# A nanobody against MazF, side chain by side chain

Target, the mRNA interferase MazF from the Rhizobium/Agrobacterium group: MKRGDVVTVILSSDLGKPRPAVVVQTDSMTESQLRTLLVCPITSFSSGPSIFRVPVEPTSTNGLKLQSEVMVDKISPASRQRIGDVIGTFDDVTMRRVERSMALALGFAG

Starting nanobody: QVQLVESGGGLVQAGGSLRLSCAASGRTFDIAIMGWFRQAPGKEREFVAAIFAESGNTYYADSVKGRFTISRDNAKNTVYLQMNSLKPEDTAVYYCAAVGFLIRGGEVEIELYWGQGTQVTVSS

In silico complex, binder last:
């Protein structure tokens, strides 16, 4: 699994239901005994305009079925055990939009 | 804990160049993003540039694109801001910033670190 992969994941806030997410960082965390990934969840529900949301269209390569948004403000940890399938990957253009939104969202704006 | 120390600020004529440095020390292995913000008198702090450690990708505010370049020396844990074609509106205190991600209790904790700032003054 690598940066830019679109995966199914079960996050603690989802009541056990898997959802799509994009891997944004793969580094191991020194305070964890488990390998974890940082992911941004993906939703098909529009929340209106936001610099913290990156719109993405479904493609054959990214594995999405609906017009969606990457929720960079909802960045979350995921262990390998909570990740199901890799369903696709984002291209560099999309990942750069995600990274730009992360930089703005992660307290550079605060 | 991460400490950030900026250097390289000063007075420069419009059209000139300046290179800022930011040296990071302490627990630097968790830093995912480093960057620069600036604050002019009477204005809010604004984003200037960022570099991501994993991807190496760089990002810039529209007002500085094509004029400023951020880079990182991984061996020294130092980021640089090369500022070319400086304008009087670039006058500000420039702050180095770093973002680390820590996982605690199954949640992401975001650690933000700021330097003390370095003054850049661009005279007409």

The site on MazF combined a helix running through Arg96, Glu99, Arg100 and Leu106 with a neighbouring surface around Gln25, Thr26 and Leu38. The starting nanobody laid Phe52 and Tyr59 of CDR2 along the helix, while Phe101 of CDR3 rested against the target's Leu38 and Ile75. Numbering is sequential along each chain and follows no antibody scheme.

Every structure and outcome here came from computational prediction, and none was measured in an experiment. Each variant was built from, and compared with, the best design up to that point, called the current lead.

## CDR1 and CDR2 around the target's Gln25 and Glu99

Variant 1 combined Ala32Trp, Ser55Glu, Gly100Val and Gly106Asp, and was predicted to strengthen binding. In CDR1, Ala32 had only grazed the target's Gln25, whereas the broad tryptophan ring covered it along with Val24, Leu38, Ile75 and Met102, a mostly hydrophobic patch. Glu55 exchanged a hydrogen bond with the target's Glu99 for a salt bridge to Arg3, though it now sat near Glu99's like charge. In CDR3, Asp106 gained a salt bridge and a backbone hydrogen bond with the target's Arg35, while Val100 made no lasting contact. The pose also shifted, so no single replacement could take the credit. All four were carried forward in the current lead.

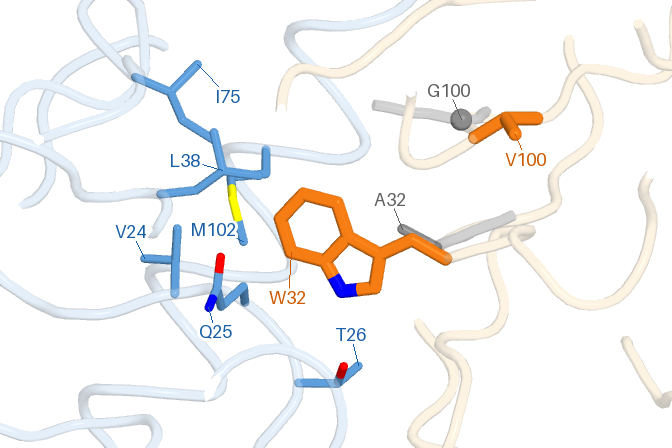
Ala32Trp and Gly100Val with the target's Val24, Gln25, Leu38, Ile75 and Met102, showing old side chains in gray, new ones in orange and target residues in blue. In every panel, a dashed line is a polar contact in that particular model; a bond that most other predictions lack is treated as absent in the text.

Variant 2 introduced Glu55Asp, Tyr59Phe, Phe101Gly and Gly105Tyr, and ranked far lower. It could not be placed reliably on MazF, so only the lead's contacts offered clues. Phenylalanine lacks the hydroxyl with which Tyr59 could bond to the target's Glu99, and glycine removed the ring that had lain across the target's Met29 and Leu38. Either loss may have mattered.

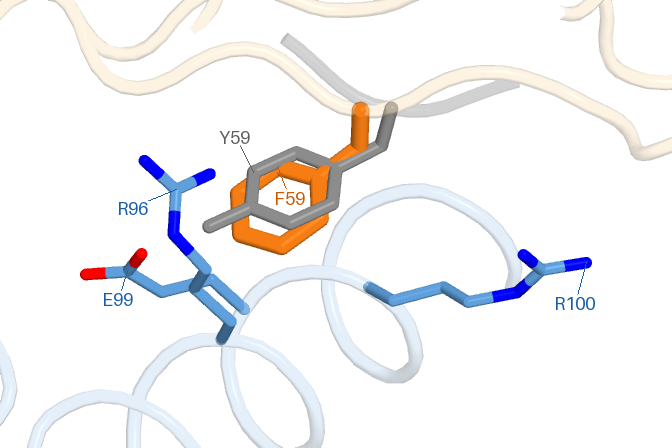
Tyr59Phe beside the target's Arg96, Glu99 and Arg100.

Variant 3, with Glu55Ser, Ile103Pro and Leu112Ile, was expected to hurt. Ser55 recovered the hydrogen bond to the target's Glu99 but gave up the Arg3 salt bridge. Pro103 touched the target's Pro77 in place of Met29 and Leu34. The nanobody shifted, bringing Ile112 and framework Phe47 against the target's Phe108 and taking Phe47 off Ala103 and Leu104. The new contacts apparently did not repay the lost ones.

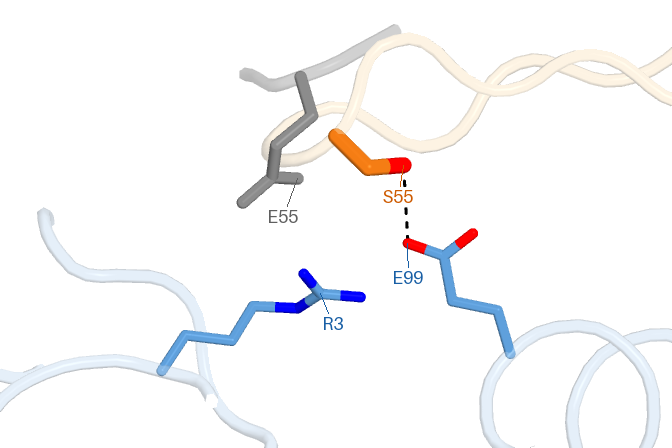
Glu55Ser with the target's Arg3 and Glu99.

Variant 4 carried Ile33Arg, Ala53Gly and Phe101Leu, a set predicted to be very harmful. No dependable complex emerged. Ile33 had sat at the edge of the target's Leu106, a nonpolar neighbour that offers a charged arginine little, and leucine at 101 may have covered the target's Met29 and Leu38 less well than an aromatic ring.

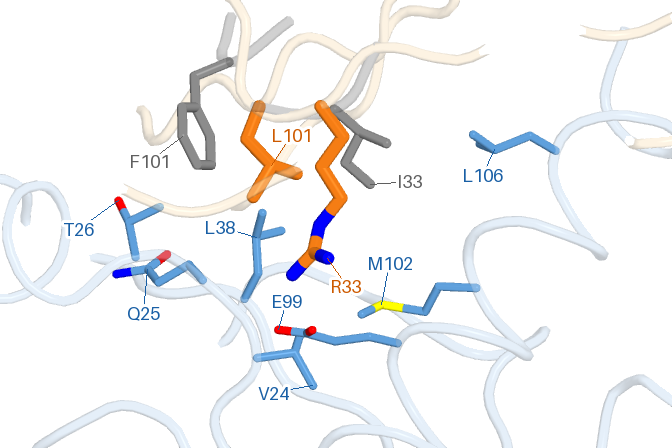
Phe101Leu and Ile33Arg, superimposed on the earlier design's pose, with the target's Gln25, Leu38, Met102 and Leu106.

In variant 5, Ala53Asn, Glu55Leu and Tyr59Asp were predicted to weaken binding sharply, and the pose became uncertain. Leucine could not form a salt bridge with the target's Arg3. Aspartate at 59 removed a ring that had lain along the target's Arg96, Glu99 and Arg100, and may also have been repelled by Glu99.

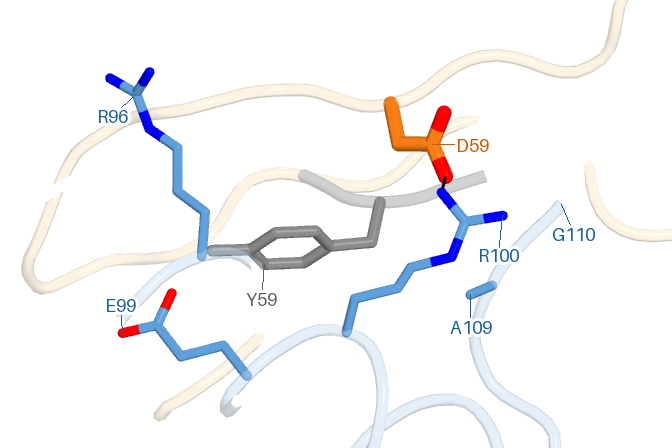
Tyr59Asp near the target's Arg96, Glu99 and Arg100.

Variant 6 brought together Trp32Asp, Gly105Leu and Glu109Ser, and ranked much lower, with no trustworthy placement. The binder's positions 105 and 109 had made little or no contact, so suspicion fell mainly on position 32. A small charged side chain is a poor cover for the target's Val24, Leu38, Ile75 and Met102.

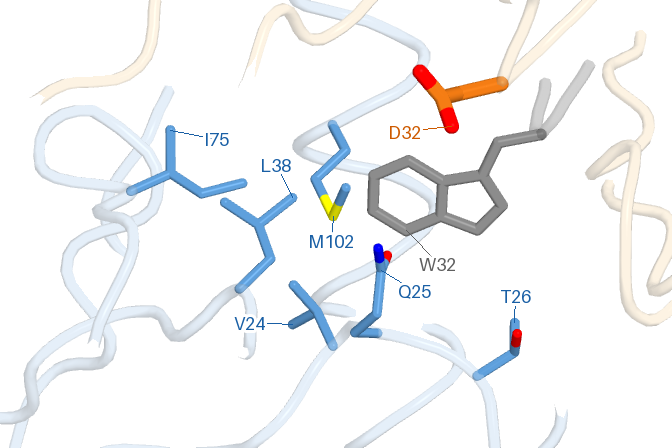
Trp32Asp among the target's Val24, Gln25, Leu38, Ile75 and Met102.

## The target's helix and its Arg3 and Arg35 flanks

Variant 7 made the replacements Asn57Tyr, Tyr59Phe, Asp106Gly and Leu112Ile, which were expected to hurt badly. Its position on MazF was unresolved. In the current lead, Asn57 and Tyr59 both hydrogen-bonded to the target's Glu99, and Asp106 paired with Arg35. Changing them together put polar anchors on both CDR2 and CDR3 at risk.

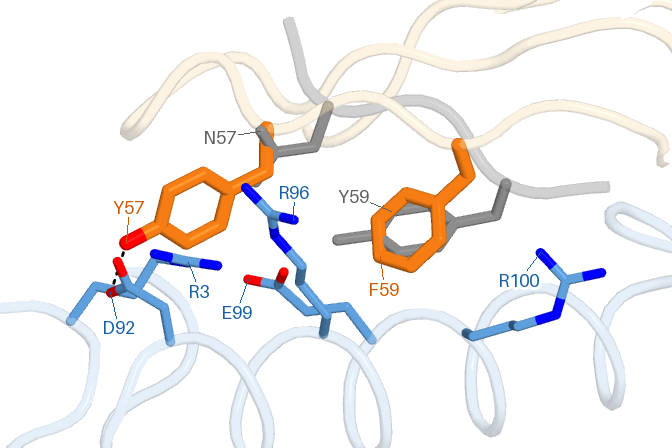
Tyr59Phe and Asn57Tyr with the target's Arg96, Glu99 and Arg100.

For variant 8, the replacements were Ala50Gly, Glu55Val and Asp106Gly, and the prediction was much weaker binding. Ala50 had only brushed the target's Ala103, but the other two changes removed the acids that paired with its Arg3 and Arg35. That was a plausible cause, although the modelled complex was too uncertain to confirm it.

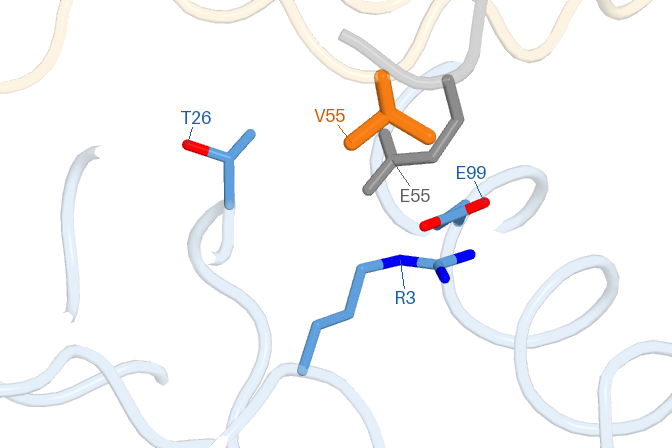
Glu55Val with the target's Arg3, Thr26 and Glu99.

Variant 9, comprising Trp32Leu, Phe52Glu and Phe101Tyr, ranked far below the current lead and found no convincing orientation. Leucine kept position 32 hydrophobic but offered less surface than tryptophan. Glutamate replaced a ring that had rested on the target's Glu99 and Met102, probably setting acid against acid. Whether the added hydroxyl at 101 was tolerated could not be judged.

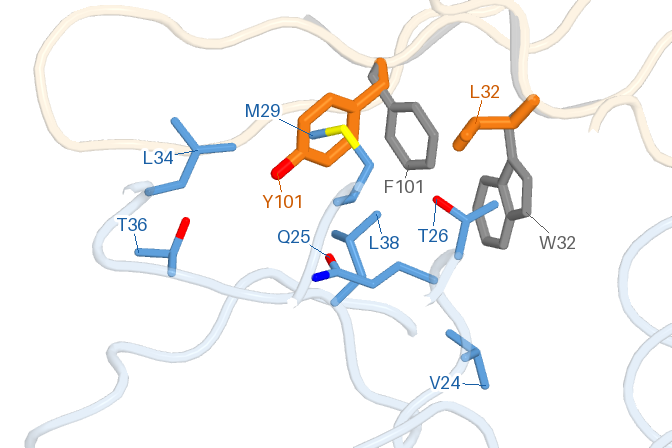
Trp32Leu and Phe101Tyr, overlaid on the earlier design's pose, with the target's Val24, Gln25, Met29 and Leu38.

## The target's Thr26 to Leu38 stretch

Variant 10 combined Glu54Asn, Glu55Arg, Ile103Leu and Leu112Ile, and was predicted to be strongly harmful. Asn54 stayed against the target's Thr26 but lost the hydrogen bonds to Ser28. Arg55 found a salt bridge with the target's Asp27, at the price of facing Arg3 with a like charge. Leu103 kept the target's Leu34 but not Met29, Ile112 settled against Leu106, and the binder's Asp106 lost its backbone bond to Arg35. One new ion pair evidently could not offset the surrounding losses.

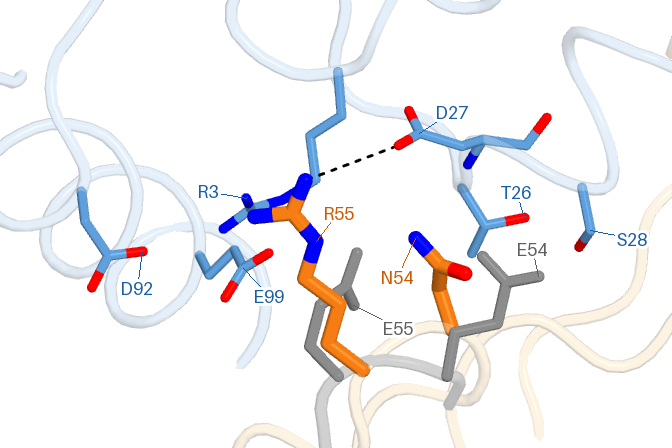
Glu54Asn and Glu55Arg with the target's Arg3, Thr26, Asp27 and Ser28.

With Tyr59Phe, Phe101Gln, Val108Glu and Leu112Ile, variant 11 was expected to hurt considerably. No reliable pose was obtained. Phe101 and Val108 had both lain against the target's Met29, with Leu38 and Leu37 as their respective neighbours, and polar side chains probably suited that oily surface poorly. The Tyr59 hydroxyl was also missing again.

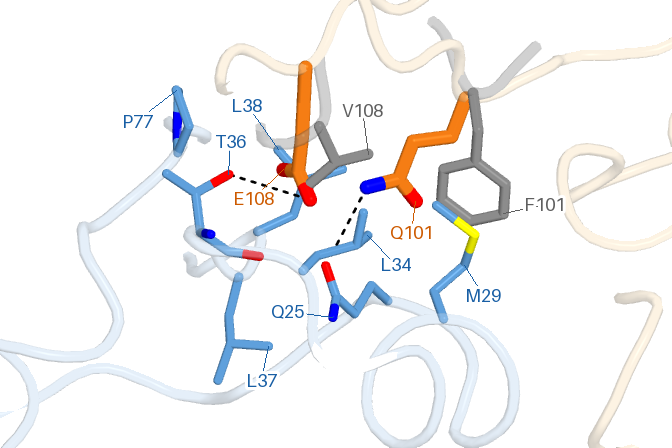
Val108Glu and Phe101Gln with the target's Met29, Thr36, Leu37 and Leu38.

Variant 12 introduced Trp32Asp, Glu54Arg, Glu55Ser and Ile103Pro, and ranked far lower. Asp32 hydrogen-bonded to the target's Gln25 but abandoned the hydrophobic patch, and the binder's Phe101 moved onto Ile75 and Met102 as the pose shifted. Arg54 still bonded to the target's Thr26 and Ser28, but Ser55 lost Arg3 and Pro103 left Met29 and Leu34 for Pro77. The hydrogen bonds seemed a poor substitute for the lost packing and salt bridge.

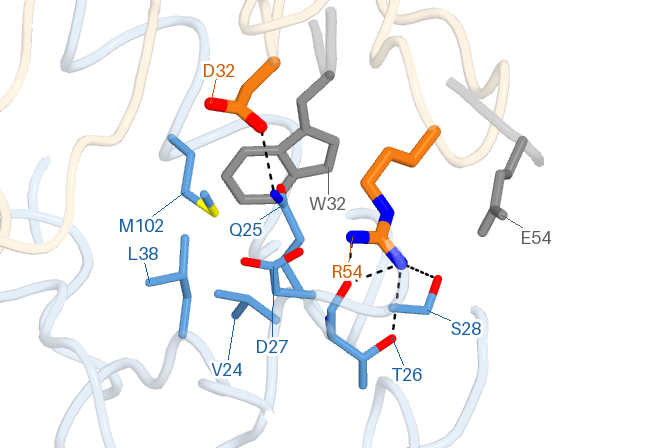
Glu54Arg and Trp32Asp with the target's Gln25, Thr26, Ser28, Leu38 and Met102.

Variant 13 carried Ala53Trp, Val108Ala and Leu112Ile, and was predicted to strengthen binding greatly. Ala108 gave up valine's contacts with the target's Met29, Thr36 and Leu37 and sat against Leu34. Ile112 leaned on the target's Leu106, which leucine had only skimmed. The binder's Ala97 also reached Leu106 and its Ile110 reached Leu38, suggesting that CDR3 had settled more snugly, even though its Glu107 lost a salt bridge to Arg35.

Trp53, like the alanine before it, had no persistent target contact, so contacts did not explain any part it played. Leu112Ile had also appeared in several lower-ranked variants, and the gain could be assigned only to the combination. All three replacements were kept, making this the current lead.

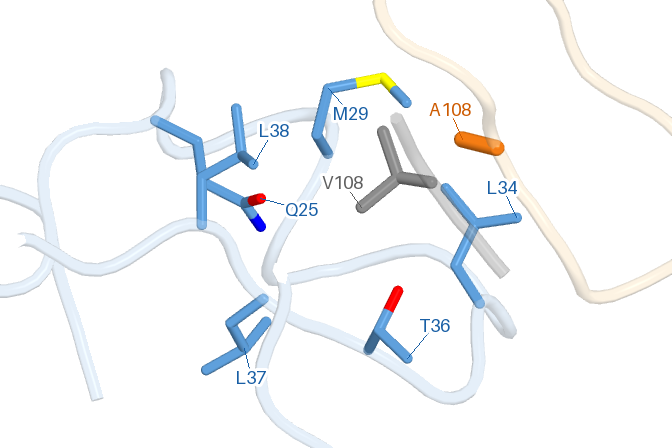
Val108Ala with the target's Met29, Leu34, Thr36 and Leu37.

## The CDR2 contacts and the target's Leu106

In variant 14, Asp30Asn, Asn57Thr, Tyr59Arg and Asp106Gln were predicted to be very harmful, and the docking was unreliable. Asp30 had been peripheral, but both binder residues that hydrogen-bonded to the target's Glu99 were altered. Although arginine could in principle pair with Glu99, at position 59 it would also lie beside the target's Arg96 and Arg100, which may have repelled it.

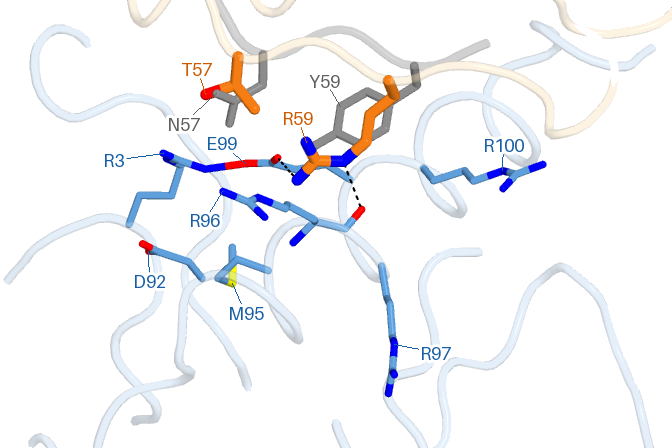
Tyr59Arg and Asn57Thr with the target's Arg96, Glu99 and Arg100.

Variant 15, with Asp30Ser, Trp32Asn, Glu54Arg and Glu55Ser, ranked much lower. Asn32 held only the target's Gln25, and neither serine kept a stable contact. Arg54 spread along the target's Gln25 to Ser28, but the pose shifted, and the binder's Phe37 and Ala97 came off Leu106. As in variant 12, polar contacts apparently failed to replace what Trp32 and Glu55 had provided.

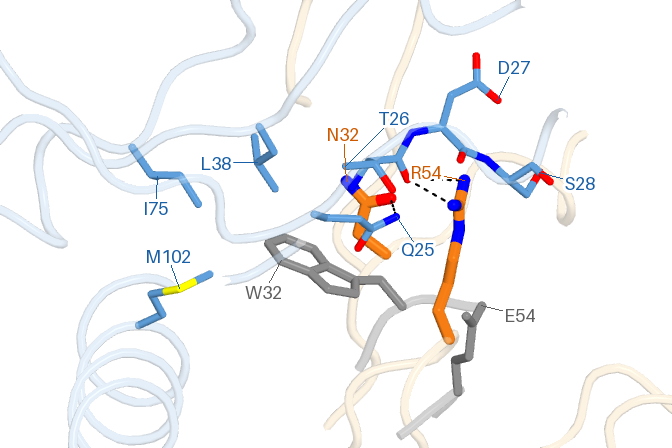
Glu54Arg and Trp32Asn with the target's Gln25, Thr26, Asp27, Ser28 and Leu38.

Variant 16 joined Trp32Asn, Glu54Ser, Asn57Ser and Ile112Leu, and was expected to hurt severely. It had no well-defined pose. Besides the loss of the tryptophan ring, the short serines may have failed to reach the target's Thr26, Ser28 and Glu99. These changes masked any effect of restoring leucine at 112.

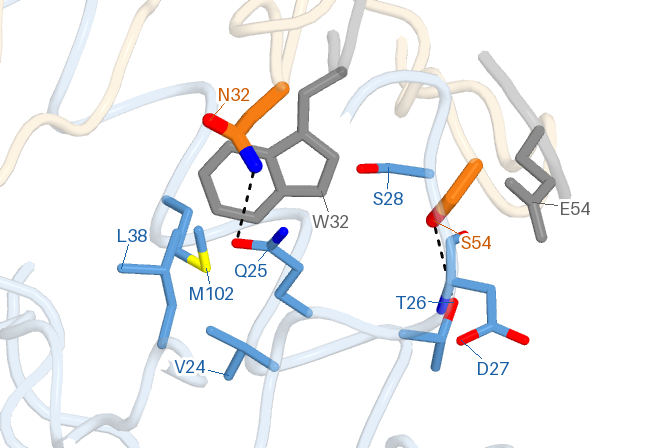
Trp32Asn and Glu54Ser with the target's Val24, Gln25, Thr26, Ser28 and Leu38.

Variant 17 contained Trp32Asn, Glu54Arg, Glu55Ser and Arg104Gly, and was predicted to weaken binding greatly. Its placement was doubtful. The binder's Arg104 had made no regular contact with MazF, so the three replacements shared with variant 15 were the likelier cause.

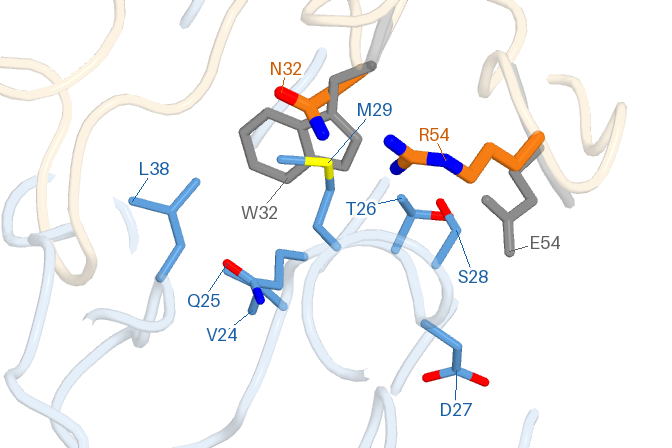
Trp32Asn and Glu54Arg, laid over the earlier design's pose, with the target's Val24, Gln25, Thr26, Ser28 and Leu38.

Variant 18 combined Glu54Asp, Asp106Tyr and Ile112Pro, and ranked far lower. The shorter Asp54 kept the target's Thr26 but no longer reached Ser28. Tyr106 preserved the backbone bond to the target's Arg35 and added contact with Gln33. Pro112 lost the target's Leu106, as did the binder's Phe37 and Ala97, which suggested that this hydrophobic cluster had come apart.

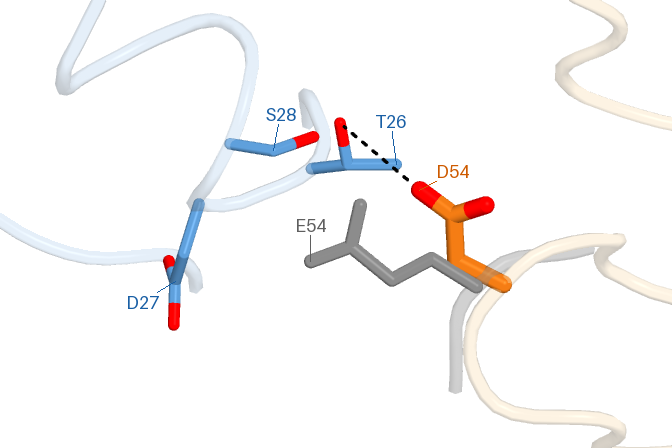
Glu54Asp with the target's Thr26, Asp27 and Ser28.

## What MazF wants from a binder

The best design overall was variant 13, which ranked far above the start and had a confidently predicted interface. It carried Ala32Trp, Ala53Trp, Ser55Glu, Gly100Val, Gly106Asp, Val108Ala and Leu112Ile.

Final nanobody: QVQLVESGGGLVQAGGSLRLSCAASGRTFDIWIMGWFRQAPGKEREFVAAIFWEEGNTYYADSVKGRFTISRDNAKNTVYLQMNSLKPEDTAVYYCAAVVFLIRGDEAEIEIYWGQGTQVTVSS

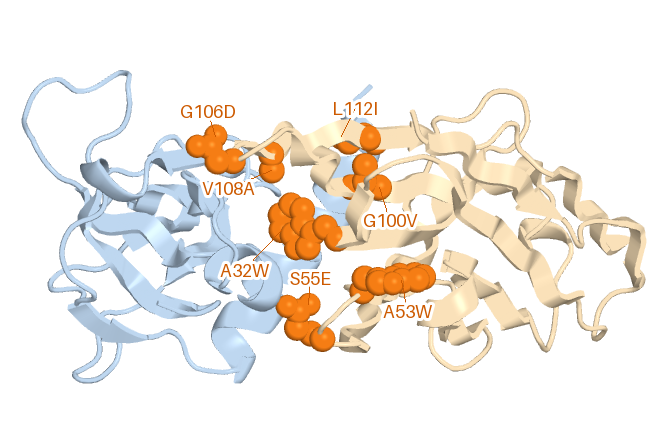
The whole final complex, with the target in pale blue, the binder in pale orange and side chains that differ from the start as orange spheres.

Because replacements always came in groups, the preferences at individual positions remain inferences. The predictions favored broad hydrophobic cover: tryptophan at binder position 32 over the target's Val24, Leu38, Ile75 and Met102, and phenylalanine at 101 against Met29 and Leu38. They also favored Ile103 and a small Ala108 at the target's Leu34, and Ile112 alongside Phe37, Ala97 and Val99 around the target's Leu106.

Along the helix, the favored design kept Phe52 against the target's Glu99 and Met102, with Asn57 and Tyr59 hydrogen-bonding to Glu99. At the edges, it used full-length glutamates, Glu54 for the target's Thr26 and Ser28 and Glu55 for Arg3, while Asp106 met Arg35 backbone to backbone. Trp53 and Val100 were present but had no clear interface role.

The predictions disfavored variants with small or polar residues at binder positions 32 and 101, charge at 52 or 59, shortened or reversed acids at 54 and 55, or proline at 103 or 112. New hydrogen bonds and salt bridges did not rescue variants that had also given up their hydrophobic contacts.